Substitutions in a minibinder against an MXAN-0049 immunity protein

A tryptophan on a helix, with charged residues and a leucine close by, was the most distinctive feature of this binding site. The target was an Immunity MXAN-0049 protein domain-containing protein from Cystobacterineae, and the binder was an 85-residue minibinder.

Target sequence: MPSFTFHIVTTPYDPRFCSIKRTPETILKDWRLLEGVPFGSDFPATSRFEMDKRAGEMAPDLLPNILSLLMISPRVRTLFEAERVSDVEYLPFELANKRGSVVSRDYAVANLLGSVDCLDAARSKFDEDPLEPGGIANLYKLNLHLDRIPEDKKLFRLKQMMHEFIIRSDLLQLLREQGVTGLATLDLDTEIIL

Starting binder: MEEEIAKKIEEAVKLFLKGVPNLEEIVKSNKGRKKLKKEIEKEIEKVLKENGKTEDDVEKYVQVKEGRVTVTLLMGRRRFRFSQL

Co-folded model of the target and the binder:
């Protein structure tokens, strides 16, 4: 198996970037977007996500958002499909600016289906979720059992922290080489606070 | 510090939820969940104001399920997330 590293996907700081703060009323029970299950027709393509009025107006390839969603440009979607990123449901939506006008219909939520149970608990540091057995409330250092990650998984949800996305180094490098904006990462086996 | 503010918010939300009568019935309907979400957001805003923060300084996202309330906060470059109930 080639030697890959893995990284936590996060949001870079840039005051020029827009931010998405709310799900639209067309999406009922929006927590299901974080459960690794298909959303299907419950996510109408006319669902409109609005840029928050207090943030910038620039729309990067990965939209900053507090919703724990991968909200990706058509360019990133094309890269994911070309790289055969597995188990992704793409949910198109309308992106509206601060004035309520739709500025793009080409963005999509990349809903990663399922998860990978690869936490190395002995080498990680975290607080357990008091409401979900086996879940993580706060993460301070992440290590993974690499032998538990399927060889074809380049981008996935961590089983113990379903709102966190793990990216494999080859996909990450491709996105960086292509100049993808709105993408930042945290390294494994380092002190972090999530 | 942002960590202290996040902890104050977590405790405030915890105390607020303990004081809600018939919470289990409220969270079973979409209407009840939406109302509870707005009330929790108000509690968060009170703590933020008490600590010198405004909506411009902190983003919040509250999710209410039948068995869990989850709060996500973005303060500066850091994300804080906690669950109750």
């Amino acid at each position: 198996m080639p030697s890959f590293t893995f990284h936590i996907v996060t949001t870079p700081y840039d005051p020029r970037f827009c931010s998405i703060k709310r799900t639209p009323e067309t999406i009922l029970k929006d927590w299901r977007l974080l459960e690794g299950v298909p959303f299907g027709s419950d996510f109408p393509a006319t669902s409109r996500f609005e840029m928050d009025k207090r943030a910038g107006e620039m729309a990067p390839d990965l939209l900053p958002n507090i919703l724990s969603l991968l909200m990706i440009s058509p360019r990133v979607r094309t890269l994911f499909e070309a790289e055969r990123v597995s188990d992704v449901e793409y949910l198109p939506f309308e992106l509206a600016n601060k004035r309520g006008s739709v500025v793009s219909r080409d963005y999509a939520v990349a809903n990663l289906l399922g998860s990978v149970d690869c936490l190395d608990a002995a080498r990680s540091k975290f607080d357990e979720d008091p409401l979900e057995p086996g879940g993580i409330a706060n993460l301070y250092k992440l290590n993974l059992h690499l032998d538990r990650i399927p060889e074809d998984k380049k981008l996935f949800r961590l089983k113990q922290m379903m709102h966190e996305f793990i990216i494999r180094s080859d996909l990450l490098q491709l996105l960086r080489e292509q100049g993808v904006t709105g993408l930042a990462t945290l390294d494994l086996d380092t002190e972090i606070i999530l | 510090m942002e960590e202290e503010i996040a902890k104050k918010i977590e405790e405030a939300v915890k105390l607020f939820l303990k004081g809600v009568p018939n919470l289990e019935e409220i969270v079973k309907s979409n209407k009840g969940r939406k109302k509870l979400k707005k009330e929790i957001e108000k509690e968060i805003e009170k703590v933020l104001k008490e600590n010198g923060k405004t909506e411009d300084d902190v983003e919040k996202y509250v999710q209410v399920k039948e068995g869990r309330v989850t709060v996500t906060l973005l303060m500066g470059r850091r994300r804080f997330r906690f669950s109750q109930l």

All structures and binding changes here were predicted by a model, not measured. Each round tested one substitution on the working design, meaning the best binder up to that point.

Round 1 tried Q63R, at a strand glutamine that rested against that tryptophan, the target's Trp31. Introducing it decreased the binder's predicted affinity. No reliable bound structure emerged, but a long, charged side chain may have suited this spot poorly.

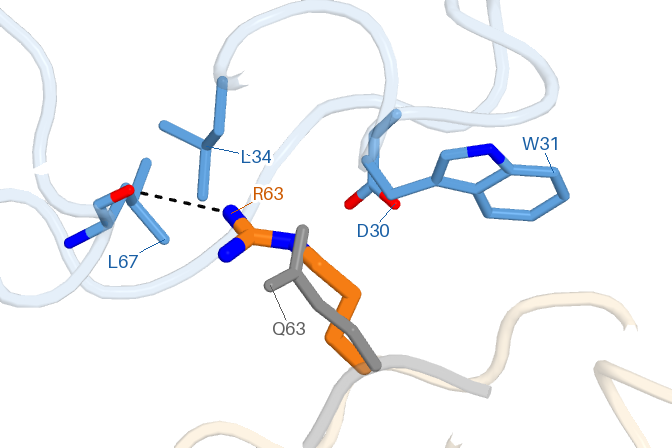
Q63R near target Asp30, Trp31, Leu34 and Leu67, with the old side chain gray, the new one orange and target residues blue. Dashes in these pictures mark polar contacts in a single prediction; only those that persist from model to model count as bonds in the text.

Round 2 examined R78P, replacing a strand arginine that lay against target Ile193. Predicted binding was greatly diminished, and the binder could not be placed with confidence. Proline lacks a backbone NH and restricts backbone angles, so it probably distorted the strand.

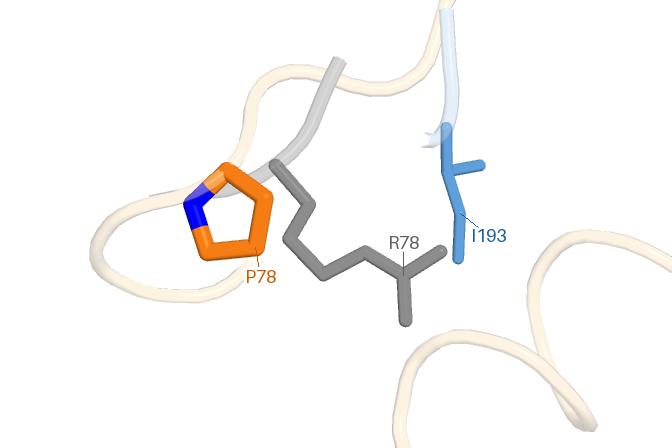
R78P beside target Ile193.

In round 3, Y61M replaced a strand tyrosine that hydrogen-bonded to target Asp30 and packed against target Ile66 and Leu67. The computed verdict was reduced binding. The complex became uncertain, plausibly because methionine offered neither the hydroxyl nor the flat ring.

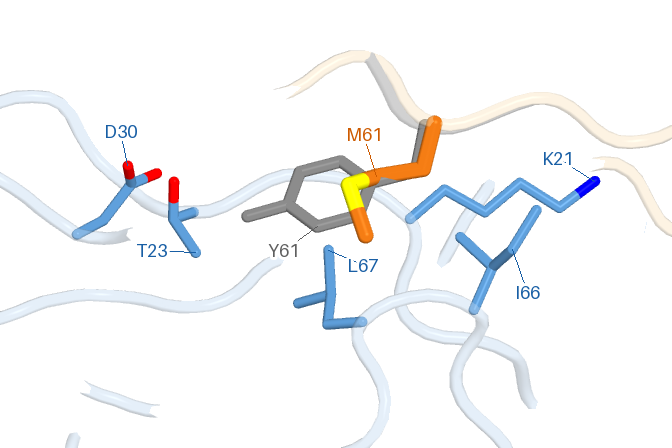
Y61M with target Lys21, Thr23, Asp30, Ile66 and Leu67.

Round 4 returned to the glutamine on target Trp31 with Q63M. With it in place, the target was predicted to be engaged better than by the working design. Binder Met63 kept the Trp31 contact and also reached target Leu34. Since arginine was long too, the likely advantage was a nonpolar chain covering both hydrophobic residues. Q63M was carried forward.

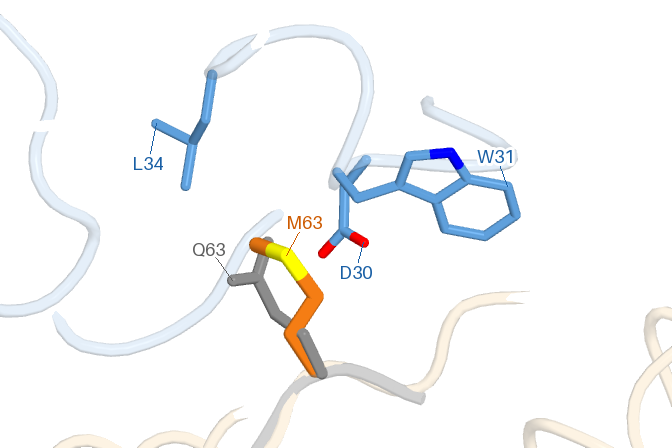
Q63M with target Asp30, Trp31 and Leu34.

Round 5 tested K65V, at a strand lysine that lay against target Trp31 and formed a salt bridge with target Glu35. The model rated it very detrimental to binding and gave no trustworthy arrangement of the pair. Short, uncharged valine presumably could replace neither interaction.

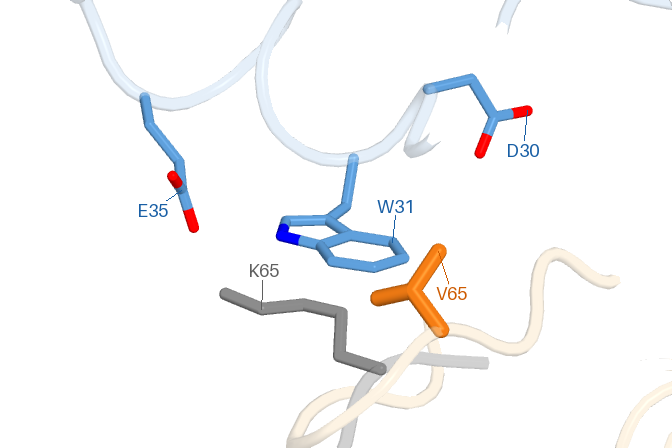
K65V with target Asp30, Trp31 and Glu35.

Round 6 made L73F, at a strand leucine that only grazed target Ile66. Introducing the ring lowered predicted affinity. Binder Phe73 still only grazed Ile66, so the contacts did not explain the loss.

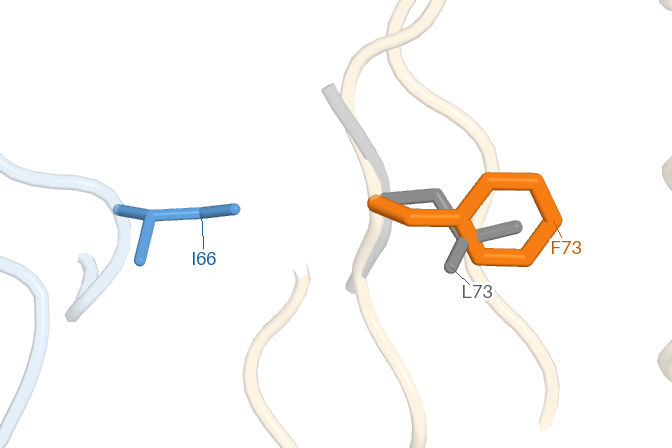
L73F near target Ile66.

Round 7 examined N30D, in the binder's third helix, where asparagine lightly touched target Leu28 and Lys29. Predicted binding was greatly enhanced. The aspartate made the same faint contacts, so any explanation is tentative. Its negative charge may have complemented target Lys29, which sat close to the binder's like-charged Arg33. N30D joined Q63M in the working design.

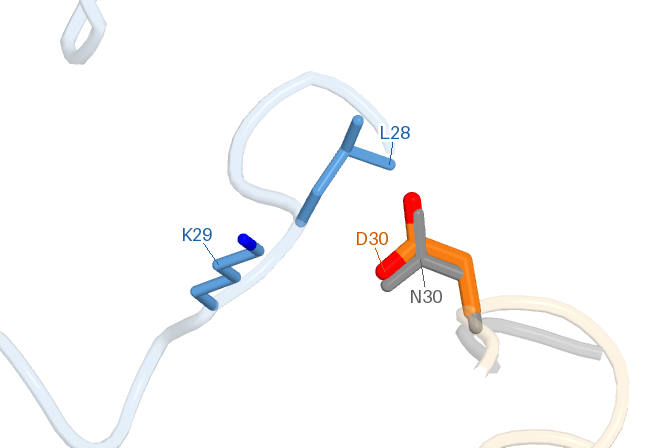
N30D near target Leu28 and Lys29.

In round 8, E55R reversed the charge of a loop glutamate that was salt-bridged to target Arg54. The verdict was weaker predicted binding. Binder Arg55 found no lasting contact with the target, and repulsion between the two arginines may have contributed.

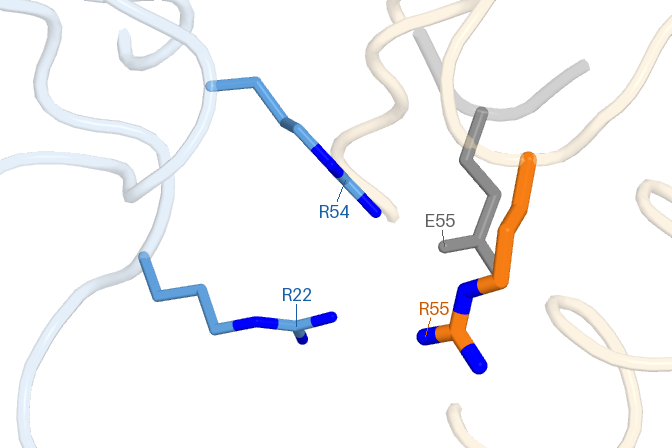
E55R with target Arg22 and Arg54.

Round 9 tried K65M on the lysine spanning target Trp31 and Glu35. With methionine there, the modelled binder engaged the target less well than the working design did. Packing on Trp31 survived, but the salt bridge did not. Elsewhere, binder Glu55 gained a backbone hydrogen bond to target Arg54, and binder Glu59 lost contact with target Lys21. Taken with K65V, this suggested that the position needed charge as well as reach.

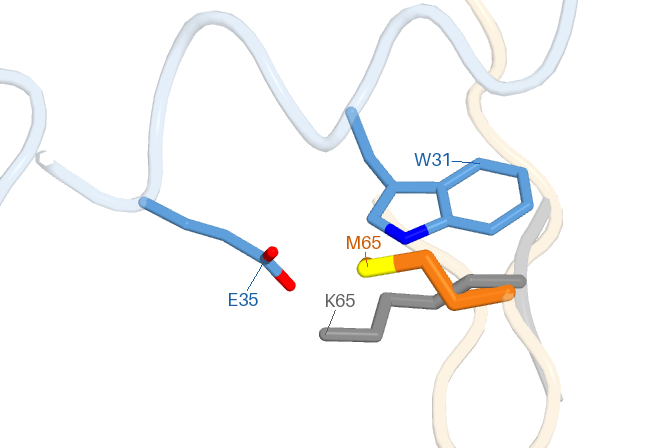
K65M with target Trp31 and Glu35.

Round 10 tested D56A, at a loop aspartate that both packed and paired its charge with target Arg54. It was predicted to be about neutral for binding and was not kept. Binder Ala56 scarcely reached Arg54, and binder Glu55 lost its salt bridge as well, so these ion pairs apparently added little net benefit.

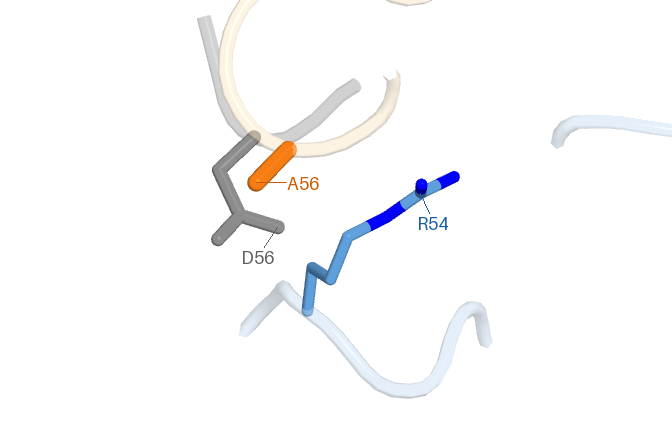
D56A beside target Arg54.

Round 11 made V64I, at a strand valine in marginal contact with target Trp31. Introducing it left predicted affinity essentially unchanged. The contact stayed marginal, so the extra carbon probably had little to pack against, and valine was retained.

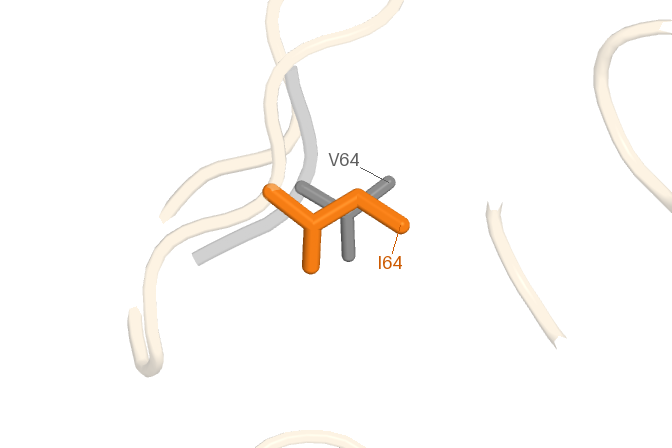
V64I, with no target residue near enough to be drawn.

Round 12 examined Q84M, at a strand glutamine near the binder's C-terminus that brushed target Leu131. Modelled binding was enhanced. Methionine might have been a more compatible neighbor for leucine, but it too only brushed Leu131, leaving the gain unexplained by contacts. Q84M was added to the working design.

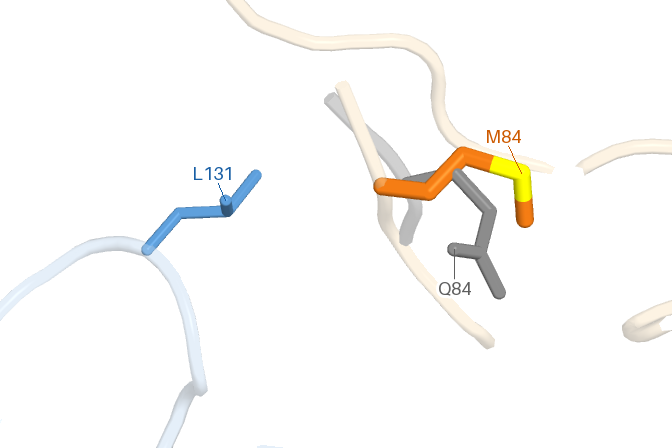
Q84M near target Leu131.

In round 13, E55D shortened the loop glutamate, which by then only skimmed target Arg54. The computed verdict was roughly unchanged binding, and glutamate stayed. Binder Asp55 held no steady contact, suggesting that the light touch on Arg54 was dispensable.

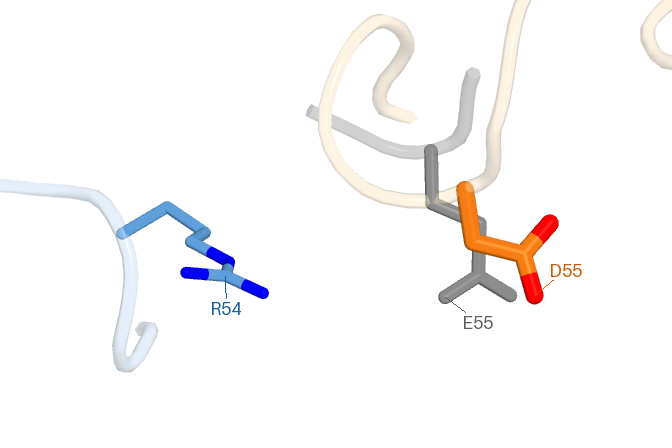
E55D near target Arg54.

Round 14 tried R79V, at a strand arginine that lay against target Leu194 in the working design. With valine in place, the target was expected to be engaged about as well as before. Binder Val79 made no persistent contact, so the arginine's packing seemed to matter little. The substitution was not adopted.

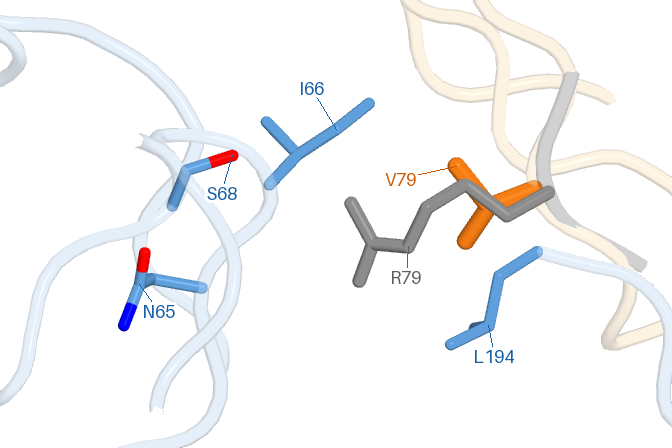
R79V with target Asn65, Ile66, Ser68 and Leu194.

Round 15 tested E55Y, again at the glutamate skimming target Arg54. The prediction was that it would be detrimental to binding, and it was dropped. Binder Tyr55 did pack against Arg54, so an added contact was no guarantee of a gain. With aspartate tolerated and both arginine and tyrosine disfavored, a negative charge near this basic patch may have mattered more than direct contact.

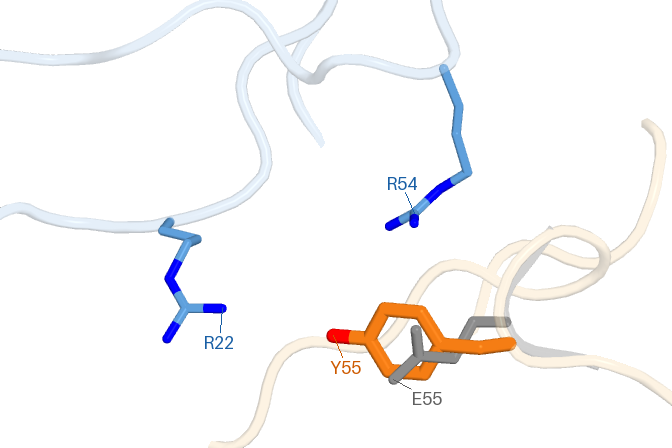
E55Y with target Arg22 and Arg54.

The best design overall carried N30D, Q63M and Q84M, and was predicted to bind far better than the starting binder. In its confidently modelled interface, binder Asp30 packed against target Leu28, and binder Lys37 formed a salt bridge with the target's own Asp30.

Final binder: MEEEIAKKIEEAVKLFLKGVPNLEEIVKSDKGRKKLKKEIEKEIEKVLKENGKTEDDVEKYVMVKEGRVTVTLLMGRRRFRFSML

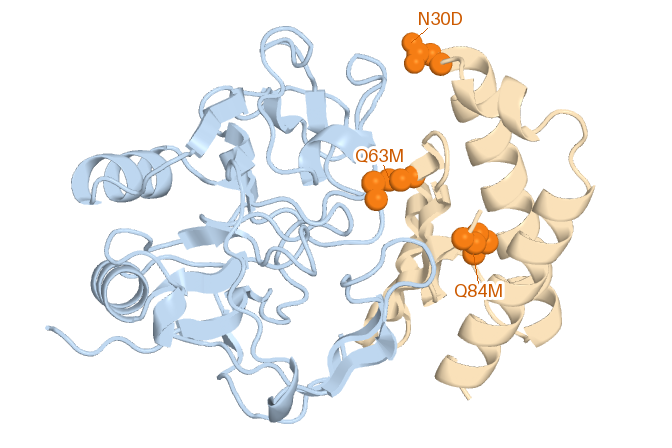
The final complex, with the target pale blue, the binder pale orange and the side chains changed by N30D, Q63M and Q84M as orange spheres.

For this target, the predictions favored an interface built on one binder strand around target Trp31. That meant tyrosine at 61 for target Asp30, Ile66 and Leu67, a flexible nonpolar methionine at 63 for target Trp31 and Leu34, and a long, positive lysine at 65 for target Trp31 and Glu35. Beyond that strand, they favored aspartate at binder position 30 near target Lys29, either acid at 55 near target Arg54, and methionine at 84 near target Leu131. Binder positions 56, 64 and 79 each tolerated the one alternative tried. The predictions argued against proline in the strand at 78, arginine at 63, phenylalanine at 73, trading the tyrosine at 61 for methionine, and giving up the positive charge at 65 or the negative one at 55.